# Mutating a nanobody against the restriction enzyme HgiCI

The site on HgiCI, a type II restriction enzyme from Herpetosiphon aurantiacus, posed a mixed chemical problem. A glutamate and an exposed strand edge offered hydrogen bonds, while neighboring helices presented small and branched nonpolar side chains. A 126-residue nanobody had to fit both kinds of surface at once. All structures and binding effects described here were computed, and none was measured.

Target sequence: MNYQRSFEDLEFNAIKWWPQELSATVAEASVLPILISSQDLFISILKLSGTHPEQIFDVINAAQISANLFLKHLVVLADYGGEMIKRLGKEFQEIFPRMDSTLEYYMNYTFKGEQYTYIFKKLPIKGLDNSKLAIDGKAIIEIKPLSDLYRDMIMILLYGSTTEQFNLAGLEKCEIGTILGKNEIIYTYITQKYLYVSRITNGANTNSLGQIAQTYVCDILSKYLPNDYSVTRNGKILLSDLNSQDSTKTSFDILVEFADKKVGIEVSFQVTTNSTIERKAGQARDRQNRMHAHYYWIAYVIDGAGNFERSGAVRAICRYSDCTVAYSESEIAVLAAFIQEKFNA

Starting nanobody: QVQLVESGGALVQPGGSLRLSCAASGFTFSSYWMRWYRQAPGKEREWVAAISSSGSSYTYEDSVKGRFTISRDDARNTVYLQMNSLKPEDTAVYYCAAERWKFTLDSGEVTYYDHWGQGTQVTVSS

The predicted pose of the binder on its target:
């Protein structure tokens, strides 16, 4: 069994996105599971909407997806959060020109190399925000029809990057219209953007998602390990020598114990890139040395597309880890085999 | 039973104006993009202007931008082309066309429909 993984082997075995087994549990903690469960439908709508710039509205209606849920997908993919939506509303009259003859506001946009003009039917409005669009919290499950307001917002999020005003109010992010009907590009774009935007949509629920991921790993380990092994979340080990004063225990995301044998496990699942994996990488050598001094082992469960963008950090973890695996059940089974091998030796 | 009937073609002097109309019947007008094409003698048919089914989006061929205006009146099932500052090179038969891409959820397919008028002659000459 190969427990010493290269970065390339680890990435090849990575799932990079949420494990299917977590989808129901994550639904209790954030709107992200609703987005993931409707993602295939959203992708299909984008794939079928590439012939005319407004065809997407006919496809949305035929698919019977609620307008607010569809708009939330665009907001997430464009990274066009609530502060940007408020700014768009406050600055709307400064961003978009007005027709002299009708006083209607308009947007010049490009679709497949052709320049179009779109006339706004509802915007501007006072107090534009996520609440009026029903795209946050429990409001996302409300079924909203494709009103003029939603049509206007969808047109901005699809084509805003193609306007002359693209550098205002974050409109450069509004580029999804350029990929409509382009199947391979859509898949790549979606996967890259969920890497960036999952943190935004998870807001205050980020800590609970980390605990859900740890519970998932614990549940799989308990399935493959003997019942007399102890598998605990947020376990602590005293790694000081016998002569030191009572000192701070060293904590691990998961601790597996049997008799006097221990494996400390660090868990990181990051769909967006951040410095958390760099911190774990910086500690890896010292933590391994301290565990080995007590005849214990250290392992890592590393996955999420964001972590693999930090290849230097992940390589360092692999070097100073006794076992490194990804998040799939088959990968966690490899970790269970490592633990059994070490505990039975 | 589908019909598109263009009218308003005439002889005009350079710099003049003309308004073309295209009356539609036999289909759901509000579901279709409306377009104007033109064909000069000895040349291939070329695209001129388009307006979306909602009336909210429109586009023009470069040589007519600023001079021509497309509009639609769904109550009268009619699309218009207002042509200003006419030039001799605008001389052509002008055709109205209706286009629709219909998505069918059961099949997951997009079906294309088009309808064409018979054309109206515009001549710009002194």
């Amino acid at each position: 069994m190969n427990y010493q993984r290269s970065f390339e082997d680890l990435e090849f075995n990575a799932i990079k996105w949420w494990p299917q087994e977590l989808s129901a549990t994550v639904a209790e903690a954030s709107v992200l599971p609703i987005l993931i469960s409707s993602q295939d439908l959203f992708i299909s709508i984008l794939k079928l909407s590439g012939t005319h710039p407004e065809q997407i509205f006919d496809v949305i209606n035929a698919a019977q997806i609620s307008a607010n849920l569809f708009l939330k997908h665009l907001v997430v993919l464009a990274d066009y959060g609530g502060e940007m939506i408020k700014r768009l509303g406050k600055e709307f009259q400064e961003i978009f020109p007005r027709m002299d003859s009708t006083l209607e506001y308009y947007m010049n946009y490009t679709f497949k190399g052709e320049q179009y003009t779109y006339i706004f039917k509802k915007l501007p409005i006072k107090g534009l925000d996520n609440s009026k669009l029903a795209i946050d919290g429990k409001a996302i499950i409300e079924i909203k029809p494709l009103s003029d307001l939603y049509r206007d917002m969808i047109m901005i999020l699809l084509y805003g990057s193609t306007t002359e005003q693209f550098n205002l109010a974050g409109l450069e992010k509004c580029e999804i219209g350029t990929i409509l009907g382009k199947n391979e590009i859509i898949y790549t774009y979606i996967t890259q953007k969920y890497l960036y935007v999952s943190r935004i949509t998870n807001g205050a629920n980020t800590n609970s998602l980390g605990q859900i991921a740890q519970t998932y790993v614990c549940d799989i380990l308990s399935k493959y390990l003997p019942n007399d092994y102890s598998v605990t979340r947020n376990g602590k080990i005293l790694l000081s020598d016998l002569n030191s004063q009572d000192s701070t225990k060293t904590s691990f995301d998961i601790l597996v114990e049997f008799a006097d044998k221990k494996v400390g496990i660090e868990v990181s699942f990051q769909v967006t890139t951040n410095s958390t994996i760099e911190r774990k990488a910086g500690q890896a050598r010292d933590r391994q040395n301290r565990m080995h001094a007590h005849y214990y082992w250290i392992a890592y469960v590393i996955d999420g597309a964001g972590n693999f963008e930090r290849s230097g950090a992940v390589r360092a973890i692999c070097r100073y880890s006794d076992c490194t695996v990804a998040y799939s059940e088959s990968e966690i089974a490899v970790l269970a085999a490592f633990i059994q091998e070490k505990f039975n030796a | 039973q589908v019909q598109l009937v263009e009218s308003g073609g005439a002889l005009v002097q350079p710099g003049g104006s003309l308004r073309l109309s295209c009356a539609a019947s036999g289909f759901t007008f509000s579901s279709y993009w409306m377009r104007w094409y033109r064909q000069a003698p000895g040349k291939e048919r070329e695209w001129v202007a388009a307006i979306s089914s909602s009336g909210s989006s429109y586009t023009y061929e470069d040589s007519v931008k600023g001079r021509f205006t497309i509009s639609r009146d769904d109550a009268r099932n009619t699309v218009y082309l207002q042509m200003n500052s006419l030039k001799p090179e605008d001389t052509a038969v002008y055709y109205c066309a209706a286009e629709r891409w219909k998505f069918t959820l059961d099949s997951g397919e997009v079906t294309y429909y088009d309808h064409w008028g018979q054309g109206t002659q515009v001549t710009v000459s002194s």

Residues were numbered sequentially along each chain, not by an antibody scheme. In the starting model, CDR2 serines 52, 54 and 57 hydrogen-bonded to target Glu54, while binder Ser56 and Tyr58 paired with the backbone of target Ile119 and Thr117. Binder Trp33 and Trp101 lay against the target loop around His52, and CDR3 residues Phe103 and Leu105 met the helical patch. Each trial was compared with the reference, the best design up to that point.

## Trial 1: W33N, S54A and V110Y

If W33N, S54A and V110Y were made together, binding would probably be severely compromised. In the reference, CDR1 Trp33 covered target His52, Pro53 and Tyr116, binder Ser54 bonded to target Glu54, and CDR3 Val110 grazed target Leu48 and Gln55. The variant could not be placed reliably on the target. Losing an aromatic ring, losing a hydroxyl and adding bulk were all plausible causes, but none was isolated. The starting design remained the reference.

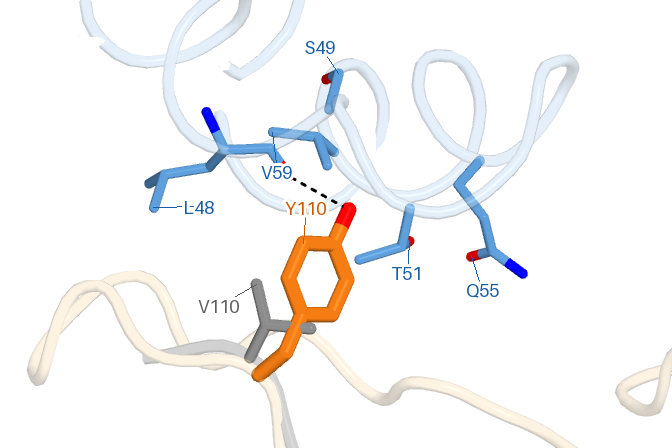
V110Y is shown near target Leu48, Thr51 and Gln55, with the old side chain gray, the new one orange and target residues blue. Only one of the repeated predictions is pictured each time, with dashes for its possible hydrogen bonds; only those that persist from model to model count as bonds in the text.

## Trial 2: K102T and V110L

The predicted effect of K102T with V110L was essentially null. CDR3 position 102 had no lasting target contact as either residue, while the longer Leu110 rested on target Leu48. Elsewhere, binder Trp101 gained a hydrogen bond to target Thr51 but left His52, binder Leu105 reached target Ala63, and binder Phe103 lost target Leu48. These exchanges may have cancelled out, and the pair was not kept.

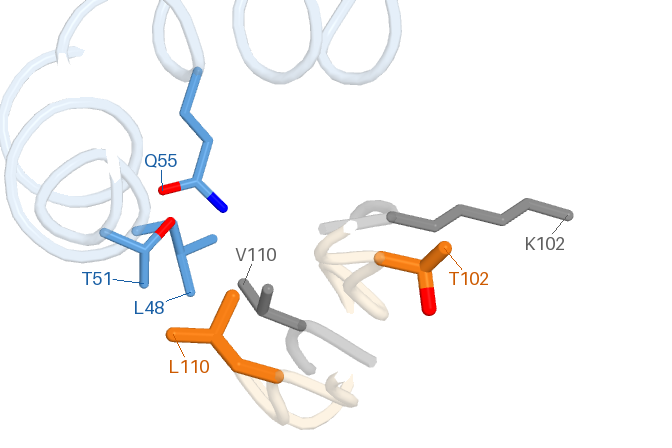
V110L and K102T are shown with target Leu48, Thr51 and Gln55.

## Trial 3: E109T

The E109T mutation helped predicted binding. It replaced a CDR3 carboxylate with a smaller, neutral side chain, but neither residue touched the target consistently, so the contacts did not explain the gain. This variant became the reference.

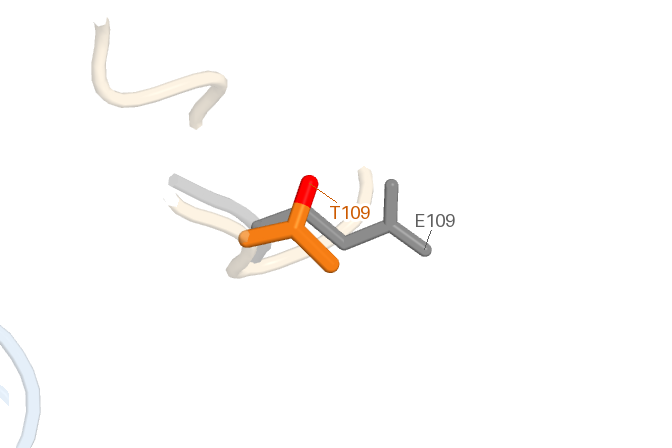
E109T is shown with no target residue near enough to draw.

## Trial 4: S57N

The S57N variant's modelled affinity stayed about level with the reference. In CDR2, asparagine preserved hydrogen bonds to target Glu54 and Tyr109 and added packing against both and Tyr118, but the backbone bond to Glu54 disappeared. Binder Ser52 also lost its bond to target Glu54, and binder Trp33 traded target His52 for Glu54. New hydrogen bonds from binder Arg35 to target His52 and from binder Trp47 to target Glu114 may have compensated. Serine was retained.

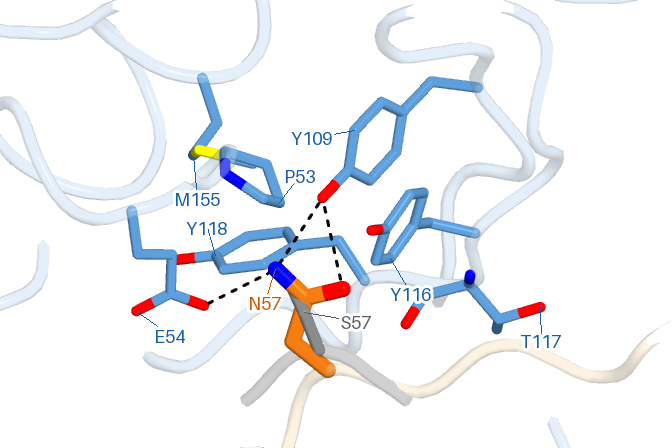
S57N is shown among target Glu54, Tyr109, Tyr116 and Tyr118.

## Trial 5: K102T

K102T alone was predicted to make the nanobody a much tighter binder than the reference. Residue 102 still made no stable contact, but binder Phe103 gained packing against target Asp58, and binder Leu105 against target Ala62. The β-branched threonine may have favored a CDR3 shape that seated these neighbors better. No benefit had appeared in trial 2, where the binder carried Leu110 and Glu109, so the effect apparently depended on the surrounding loop. K102T was carried forward.

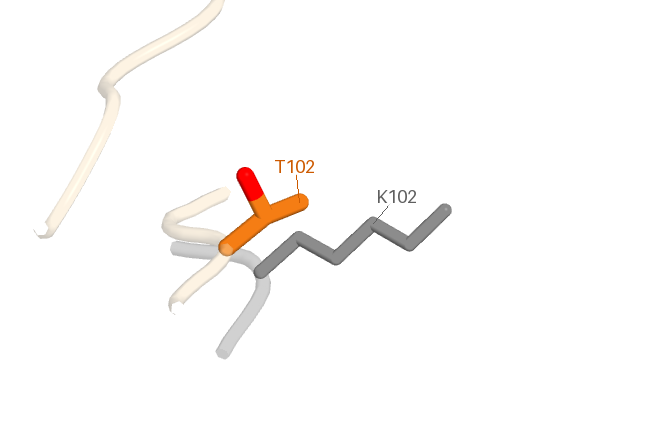
K102T is shown with no target residue in drawing range.

## Trial 6: T59H

With T59H, binding was expected to be compromised. CDR2 Thr59 had hydrogen-bonded to the backbone of target Gln115 and leaned on Tyr116, and histidine kept only the packing. Binder Phe103 and Leu105 also lost target Leu48 and Ala62, respectively. The imidazole probably could not reproduce the short reach of the hydroxyl to the strand. Thr59 stayed.

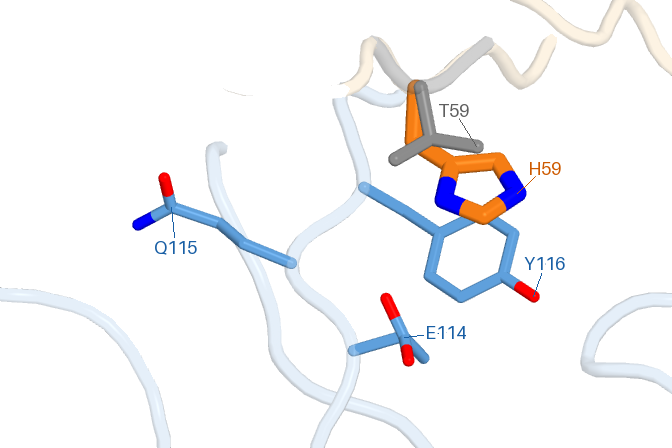
T59H is shown beside target Glu114, Gln115 and Tyr116.

## Trial 7: T104M

The computed effect of T104M on binding was negligible. Threonine and methionine at this CDR3 position both merely brushed target Leu48, so the extra nonpolar length apparently found little to bury. Binder Trp47 picked up a contact with target Glu114 without evident benefit, and the reference was unchanged.

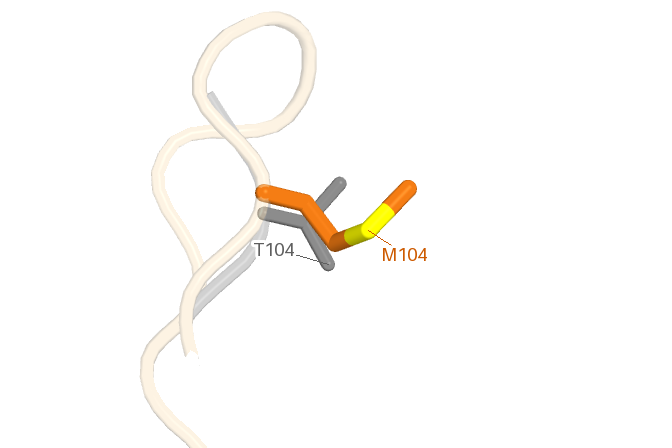
T104M is shown with no target residue close enough to appear.

## Trial 8: V110I

The V110I mutation helped modelled binding slightly. In the reference, binder Val110 rested on target Thr51, and isoleucine held that contact while also reaching Leu48. One added carbon on the same β-branched frame probably buried a little more of the helical patch. The mutation was adopted.

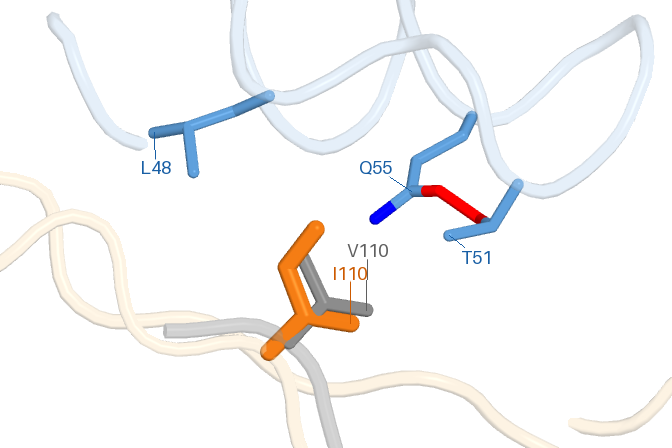
V110I is shown against target Leu48, Thr51 and Gln55.

## Trial 9: S57T and I110S

With S57T and I110S, predicted affinity sank far below the reference. Binder Thr57 kept the hydrogen bonds to target Glu54 and Tyr109 and added packing against both and Tyr116. Binder Ser110 gave up target Leu48 and Thr51 and only skimmed Gln55. Also lost were hydrogen bonds from binder Ser56 to target Lys121 and from binder Lys65 to target Gln115, along with the contact between binder Phe103 and target Leu48. A small polar residue plausibly suited the nonpolar patch poorly, although this trial could not separate the mutations. Both were discarded.

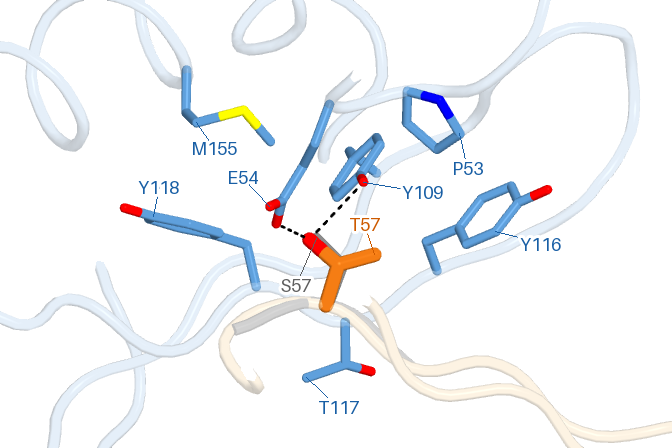
S57T is shown with target Pro53, Glu54, Tyr109 and Tyr116.

## Trial 10: S56R and Y58F

S56R with Y58F made the nanobody neither tighter nor looser in the predictions. Both CDR2 positions kept their backbone pairing, and Phe58 lay on target Thr117 and Ile119 as tyrosine had, suggesting that the hydroxyl was dispensable. Binder Arg56 stayed against target Tyr118, packed against Lys121 instead of hydrogen-bonding to it, and formed a salt bridge with Asp148. Repulsion from nearby target Arg151 may have offset that bridge. Neither mutation was kept.

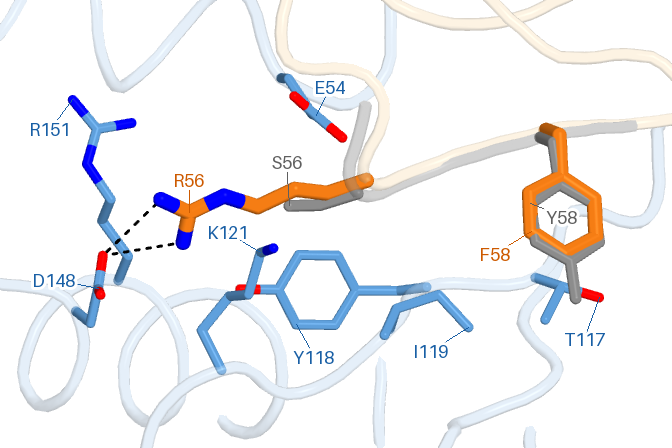
S56R and Y58F are shown with target Thr117, Tyr118, Ile119, Lys121, Asp148 and Arg151.

## Trial 11: T104K and T109E

With T104K and T109E together, binding was expected to improve slightly. Binder Lys104 had only the marginal contact with target Leu48 that threonine had made, the restored binder Glu109 found no steady partner, and binder Ser56 lost its bond to target Lys121. The contacts did not account for the gain, and neither mutation could be credited alone. Both entered the reference, undoing E109T.

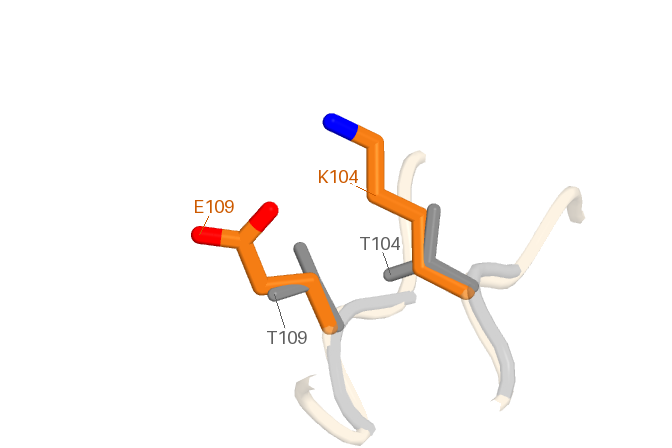
T104K and T109E are shown with no target residue near enough to draw.

## Trial 12: S57T

The predicted effect of S57T alone was unfavorable. Threonine again kept the hydrogen bonds to target Glu54 and Tyr109 and added packing against these and Tyr116, so no lost contact explained the decline. Because the larger asparagine had been tolerated, branching next to the backbone was a likelier cause than size. The result suggested that S57T had also contributed to the loss in trial 9. Ser57 was retained.

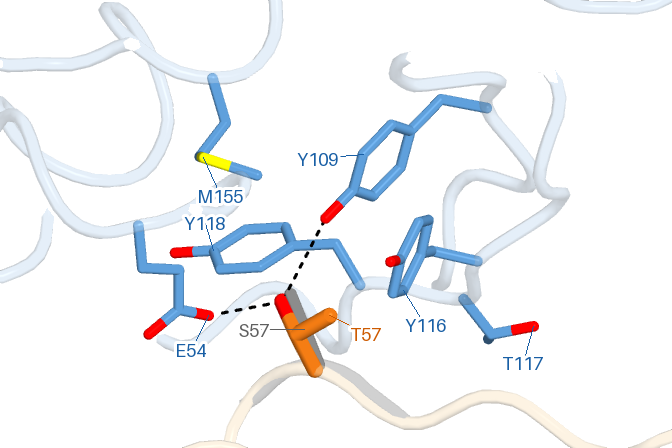
S57T is shown among target Glu54, Tyr109, Tyr116 and Tyr118.

## Trial 13: K104I

The K104I mutation was neutral for computed binding. Isoleucine, like lysine, scarcely reached target Leu48, and binder Leu105 lost its contact with target Ala62. A positive charge at position 104 therefore seemed unnecessary, but without a gain the reference kept lysine.

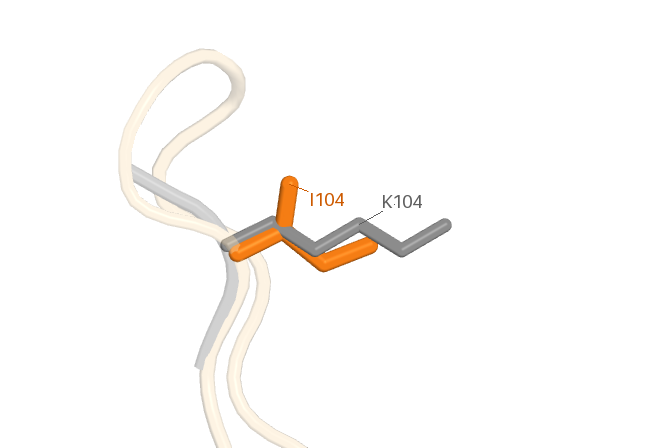
K104I is shown with no target residue in drawing range.

## Trial 14: S107K

The S107K variant's predicted affinity stayed about level with the reference. Neither side chain at this CDR3 position engaged the target steadily. Binder Ser54 and Ser56 gained hydrogen bonds to target Lys121, while binder Phe103 and Leu105 lost target Leu48 and Ala62, possibly an even trade. The mutation was not adopted.

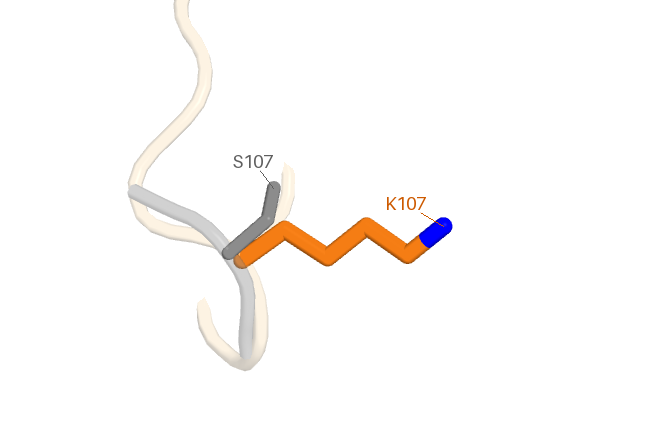
S107K is shown with no target residue close enough to appear.

## The design with K102T, T104K and V110I

The best design overall came from trial 11 and differed from the start by K102T, T104K and V110I, all in CDR3. Its predicted binding was far better than that of the starting nanobody, and its interface was modelled with confidence.

Final sequence: QVQLVESGGALVQPGGSLRLSCAASGFTFSSYWMRWYRQAPGKEREWVAAISSSGSSYTYEDSVKGRFTISRDDARNTVYLQMNSLKPEDTAVYYCAAERWTFKLDSGEITYYDHWGQGTQVTVSS

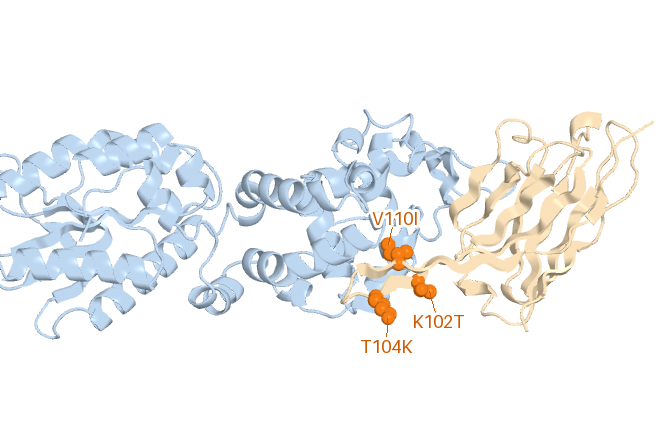
The whole final complex is shown with the target pale blue, the binder pale orange and the side chains that differ from the start as orange spheres.

On the polar side, the predictions favored keeping binder serines 52, 54 and 57 around target Glu54, with binder Thr59 and Lys65 bonding to target Gln115. Binder positions 56 and 58 paired with the target strand through their backbones and tolerated arginine and phenylalanine together. On the nonpolar side, the favored design placed Trp33 and Trp101 against the target's His52 loop, and Phe103, Leu105 and Ile110 over the helical patch around target Leu48, Val59 and Ala62. Threonine was preferred at binder position 102, probably for its influence on the loop, while position 104 accepted varied side chains.

The predictions argued against threonine at binder position 57 and histidine at 59. Tyrosine or serine at 110 and replacement of Trp33 or Ser54 also warranted caution, although these were tested only alongside other mutations.